Binder recognition of a regulator from Bacillaceae

A tryptophan stood out at this site on a regulator protein from Bacillaceae, set on a short helix beside a strand and an acidic loop. The starting design was a minibinder of 67 residues in two helices. The structures were models, and computation alone decided whether a change strengthened, weakened or maintained binding.

Target: MKKWIRGCLYSVITGLAFVSITGLTMEDSIIDAAETDAKKQKEEKSAVKSEPLSLQVTLQRHYIDGKVVEETHDETVWSMQDFWAYYEGWQVVNQKEGEVTFRKEISDISPYIKENGYFGIKNDILTIFEGRPVNSQVIQSFYQINTEELESYQAEQLRQGIKIKSKEVYQYVLEAYRNMIPDKTINS

Starting binder: DIEIIIKTIILIFEIQKKIKRVEKALKKTPKGSQKNKLLKQQLRFLERELDFYKQQLIFLIKQLIRQ

Each round mutated the parent, the best binder up to that point.

Round 1. R48E+E49D+F52Y+Q56H altered the second helix. Arg48 had hydrogen-bonded to the target's backbone, Glu49 lay near target Glu97, and Gln56 bonded to target Gln95. Phe52 nestled among the target's Leu53, Leu55, Met80, Phe83 and Trp84. Binding was expected to be far weaker than the parent's. No reliable complex emerged. A hydroxyl in that greasy pocket and a reversed charge near target Glu51 were both plausible causes.

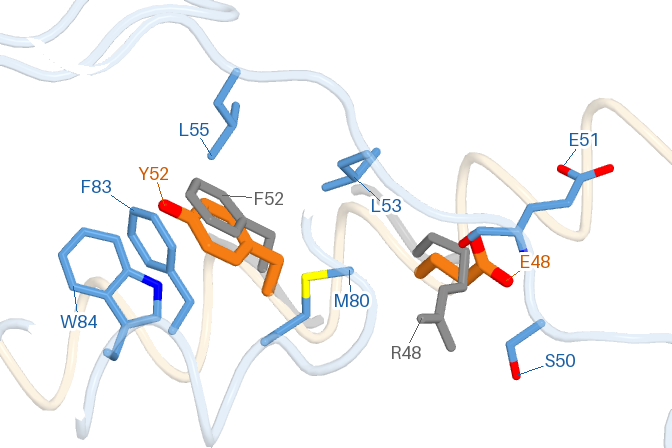
F52Y and R48E laid onto the parent's pose near target Glu51, Leu53 and Trp84, with old side chains gray, new ones orange and target residues blue. These views use one predicted model apiece and draw its polar contacts as dashes; some don't hold up in repeat predictions, and the text doesn't count them.

Round 2. I2M replaced a first-helix residue with no lasting target contact. It was predicted to impair binding. The variant could not be placed with confidence, which the contacts did not explain.

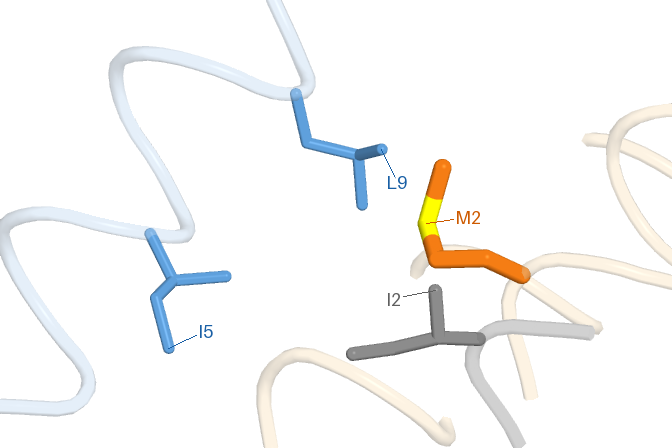
I2M with target Ile5 and Leu9.

Round 3. In D1A+K40R+Y53F+F59M, the main contact at stake was Phe59, lying against the target's Trp84, Tyr87, Glu88 and Val92. Asp1 and Tyr53 only grazed the target, and Lys40 stood free. Predicted affinity turned out much lower, with no dependable pose. Flexible methionine may have covered this aromatic patch poorly, though it was not tested alone.

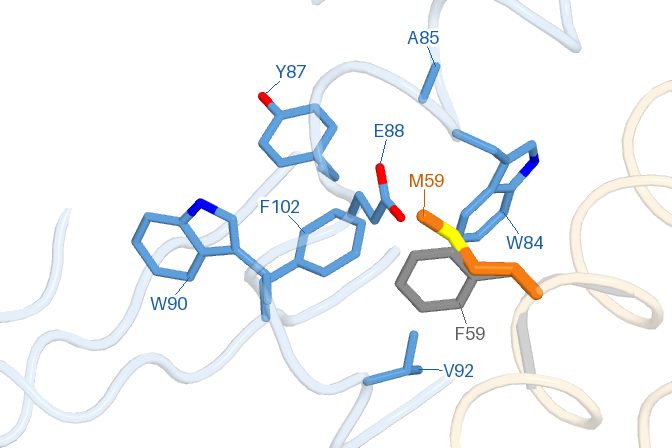
F59M laid onto the parent's pose near target Trp84, Tyr87 and Val92.

Round 4. Q63K+I65L changed the end of the second helix, where Gln63 hydrogen-bonded to the backbone of target Trp90 and Ile65 had no steady partner. Binding was expected to fall far below the parent's. The docking became uncertain, and suspicion fell more on lysine, which replaced a contacting residue.

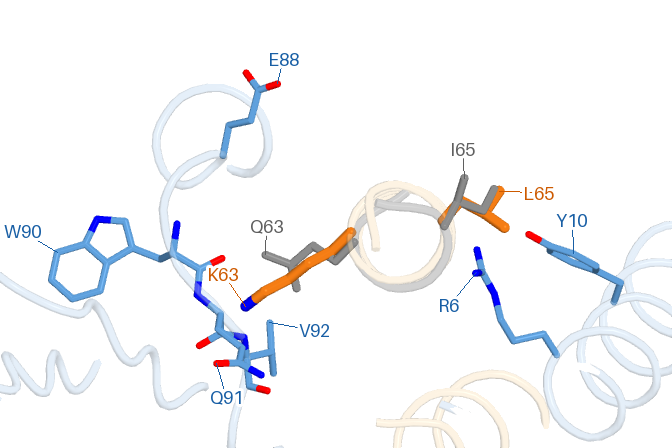
Q63K and I65L laid onto the parent's pose near target Arg6, Trp90 and Gln91.

Round 5. D51E+Y53H lengthened an acid resting on target Met80 and replaced a tyrosine that brushed target Gln95, Glu97 and Gly98. The pair was predicted to improve binding and was carried forward. The binder's Glu51 stayed on Met80, His53 skimmed Gln95, and a shift in pose brought binder Gln55 against target Gln81. Better seating may have accounted for the gain.

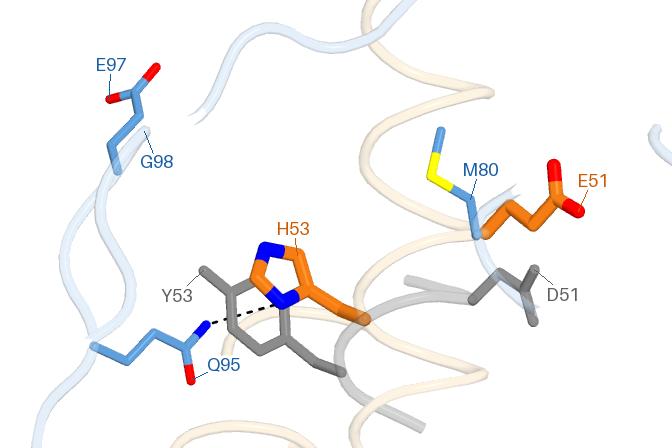
Y53H and D51E with target Met80, Gln95 and Glu97.

Round 6. F45L removed a second-helix ring that leaned on target Leu53. Predicted affinity came out higher, and the mutation was kept. Leu45 met target Glu51, Pro52 and Leu53 only lightly, and the pose moved again. A smaller hydrophobic group perhaps let the helix settle more comfortably.

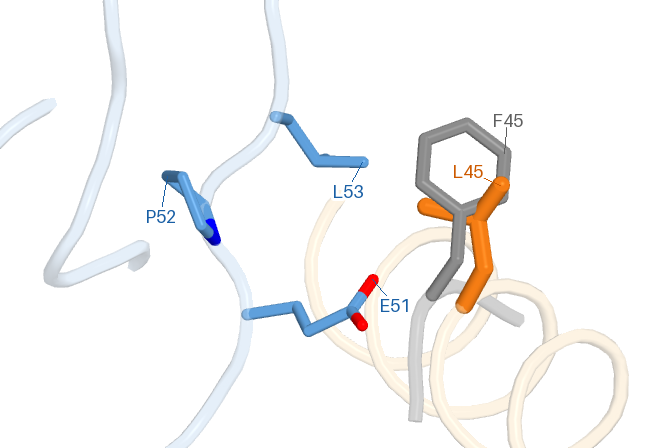
F45L with target Glu51, Pro52 and Leu53.

Round 7. L11D+F52L changed first-helix Leu11, in slight contact with target Gln95, and Phe52 in the hydrophobic pocket. Expected binding was much weaker than the parent's, and no trustworthy complex was found. Leucine may have underfilled the pocket, or aspartate may have been repelled by the target's acidic loop.

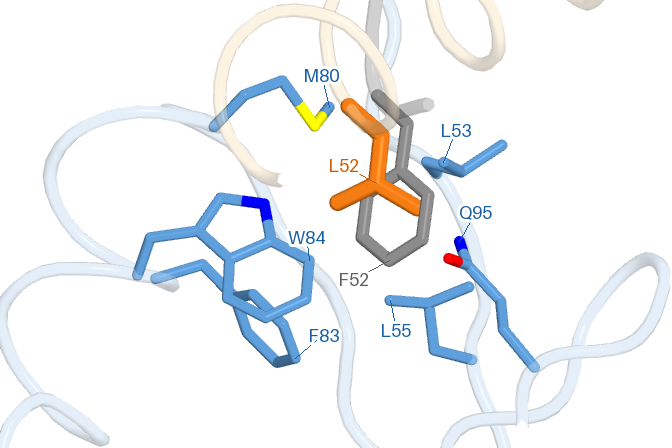
F52L with target Leu53, Leu55, Met80, Phe83 and Trp84.

Round 8. Q63K, now alone, replaced the amide bonded to the backbone of target Trp90. It was predicted to impair binding severely, and the model settled on no clear arrangement. Lysine was thus enough to explain round 4, perhaps because its flexible, charged tip was costly to hold against this loop.

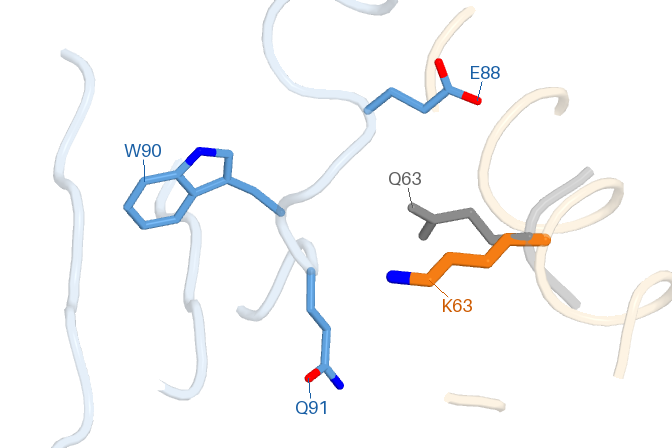
Q63K with target Glu88, Trp90 and Gln91.

Round 9. E47Q+Q56N neutralized a residue without a steady partner and shortened Gln56, which lay on target Trp84 and bonded to target Gln95. Computed affinity turned out far lower, with no credible placement. The shorter amide may have been crowded in without reaching its partner, but its share of the loss was unknown.

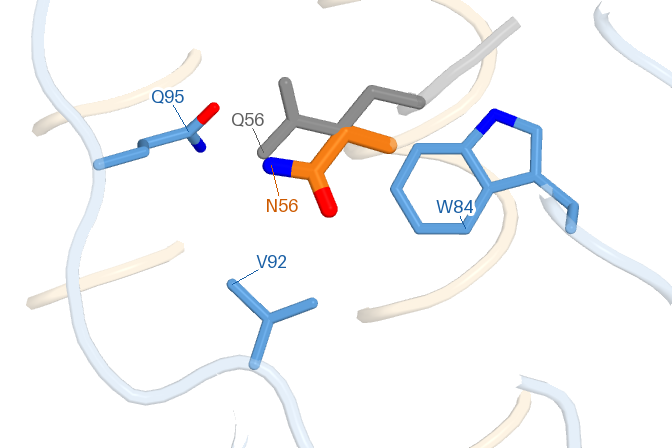
Q56N with target Trp84, Val92 and Gln95.

Round 10. F13L+Q41K+F52L+Q56M involved Phe13 on target Val19, Gln41 bonded to target Glu51, Phe52 in the pocket and Gln56 beside target Trp84. Binding was expected to be far weaker than the parent's. The pose was again unresolved. Sharing F52L with round 7 hinted that the pocket needed the larger ring.

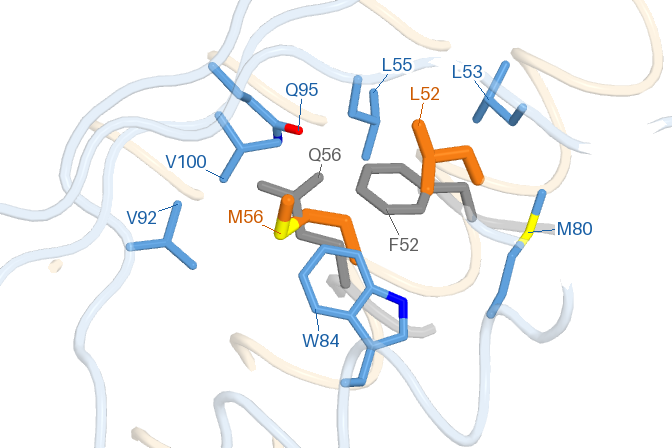
F52L and Q56M with target Leu53, Met80, Trp84 and Gln95.

Round 11. F13H+L45Q+I58G+L64T replaced Phe13 on target Val19, Leu64 on target Leu9, the lightly engaged Leu45 and the unengaged Ile58. The set was predicted to damage binding badly, leaving no convincing complex. Hydrophobic contacts had been made more polar, and glycine may have loosened the helix.

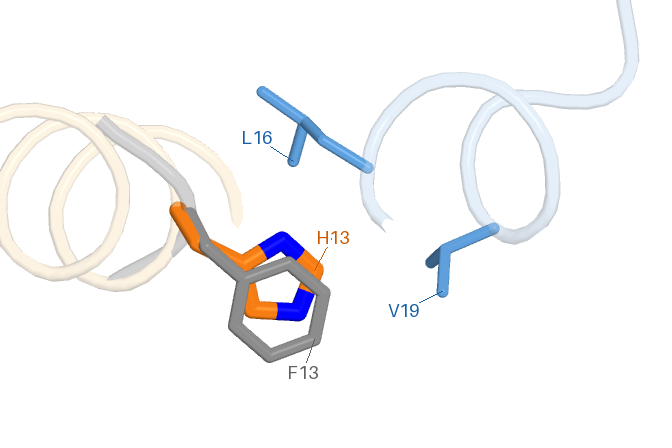
F13H laid onto the parent's pose near target Leu16 and Val19.

Round 12. I4Q+Q63K replaced first-helix Ile4, lying along the target strand at Val92, Val93 and Asn94, and Gln63 at target Trp90. Predicted affinity was much lower. Both new side chains made only glancing contact, and in the shifted pose binder Phe59 left target Tyr87 and binder Leu60 left Val92. Since Q63K had been damaging alone, the cost of I4Q remained unclear.

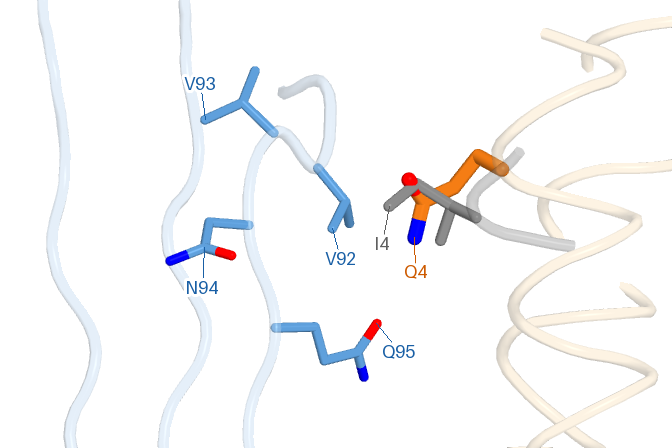
I4Q with target Val92, Val93, Asn94 and Gln95.

Round 13. K7Q+K20R+Q56G+I65L changed the unengaged Lys7 and Lys20, Gln56 against target Trp84 and Gln95, and Ile65, which grazed target Arg6. Binding was expected to be stronger, and this variant became the parent. Gln7 hydrogen-bonded to target Asn94 and the Gln95 backbone, and binder Leu11 settled along target residues 95 to 97, although binder Arg48 lost its bond to the backbone of target Trp78. Gly56 kept only faint contact, and Arg20 and Leu65 had no steady partners. Glycine may have made room for the first helix to engage, though no mutation could be credited singly.

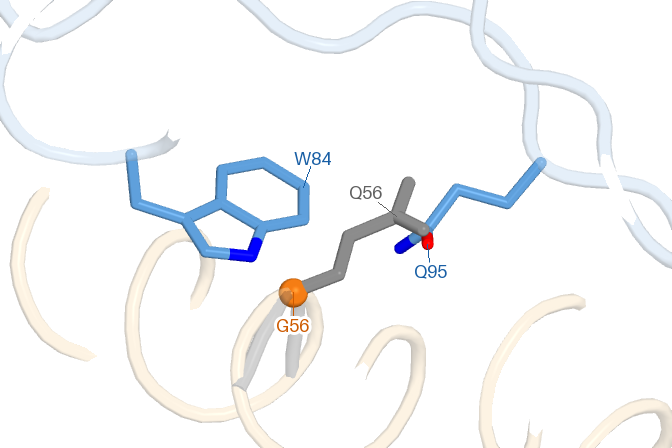
Q56G near target Trp84 and Gln95, with the old binder laid onto the new pose.

Round 14. K54Q+Q55E changed the unengaged Lys54 and Gln55, which rested on target Trp84. The pair made little difference to modelled binding and was not kept. Glu55 turned to target Met80 and Gln81, and binder Arg48 regained its bond to target Trp78. Losses elsewhere, including the bond from binder His53 to the backbone of target Lys96, seemed to offset this.

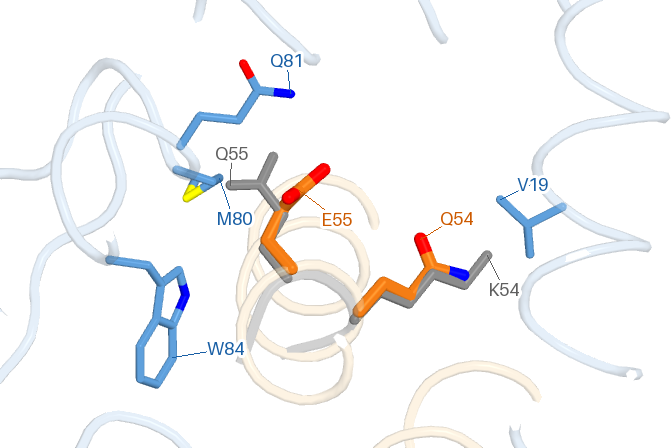
Q55E and K54Q near target Met80, Gln81 and Trp84, with the old binder laid onto the new pose.

Round 15. E23K+R48V replaced the free Glu23 and Arg48, which lay against target Val48 and Glu51 and bonded to the latter's backbone. Predicted affinity was essentially unchanged, so the parent stayed. The new valine met target Val48, Glu51 and Leu53, while Lys23 paired with target Glu44 but approached target Lys40. The pose shifted and the first helix gained hydrophobic contacts, perhaps compensating for the lost bond.

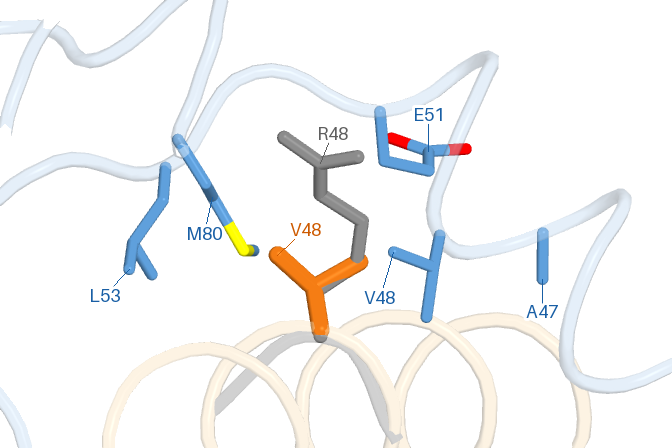
R48V near target Val48, Glu51 and Leu53, with the old binder laid onto the new pose.

Round 16. E23R reversed the charge of the same unengaged first-helix residue. Binding was expected to be on par with the parent's, and the mutation was set aside. Arg23 found no steady partner either, which likely explained the indifference.

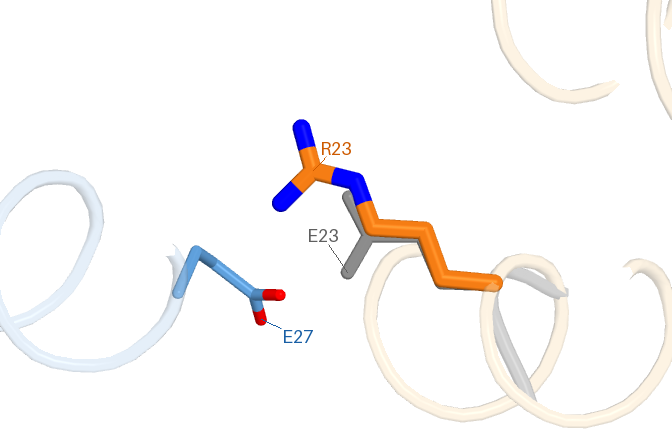
E23R near target Glu27, with the old binder laid onto the new pose.

Round 17. E49K+Q63Y replaced Glu49, which touched target Leu53 and faced the like charge of target Glu97, and Gln63 at target Trp90. The pair was predicted to improve binding and was retained. Lys49 formed a salt bridge with Glu97, and Tyr63 lay against Trp90 and Gln91. Binder Gln55 also gained a hydrogen bond to target Trp84, and binder Phe59 reached target Phe102. Repulsion had become attraction, and a ring apparently stood in for the backbone bond, though the two contributions were not separated.

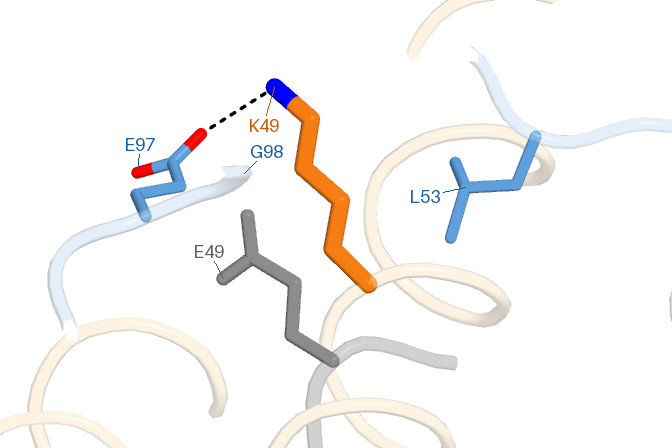
E49K with target Leu53, Glu97 and Gly98.

The round 17 variant was the best overall, combining K7Q+K20R+F45L+E49K+D51E+Y53H+Q56G+Q63Y+I65L. Its interface was modelled with confidence, and its predicted binding far exceeded the starting design's.

Final binder: DIEIIIQTIILIFEIQKKIRRVEKALKKTPKGSQKNKLLKQQLRLLERKLEFHKQGLIFLIKYLLRQ

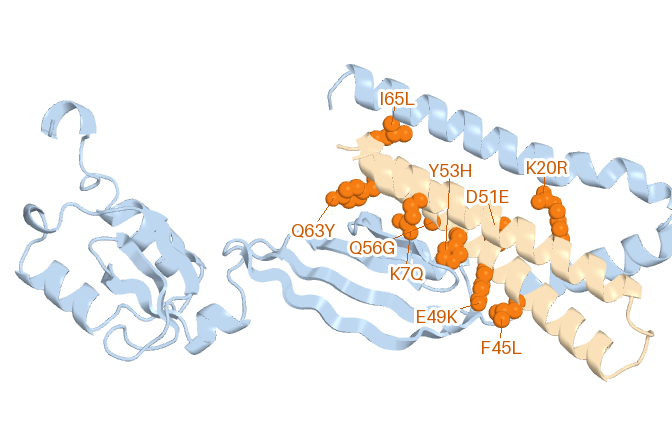
The final complex, with the target pale blue, the binder pale orange and side chains that differ from the start as orange spheres.

The predictions favored a hydrophobic center around target Trp84, with binder Phe52 filling the pocket on one side and Phe59 covering Tyr87 and Val92 on the other. Every variant that replaced either ring fared much worse, although always with other mutations present. Leucine was preferred to phenylalanine at binder position 45, and glycine at 56 belonged to a favored combination.

Along the target's strand and loop, the models favored polar partners: binder Gln7 and His53 for hydrogen bonds, and Lys49 and Lys18 for the charge of target Glu97. Nonpolar Ile4 and Leu11 lay alongside them, and Tyr63 covered target Trp90. The clearest thing to avoid was lysine at binder position 63. More tentatively, the predictions argued against acids near target Glu97, methionine at binder position 2, and polar replacements for the binder's hydrophobic contacts.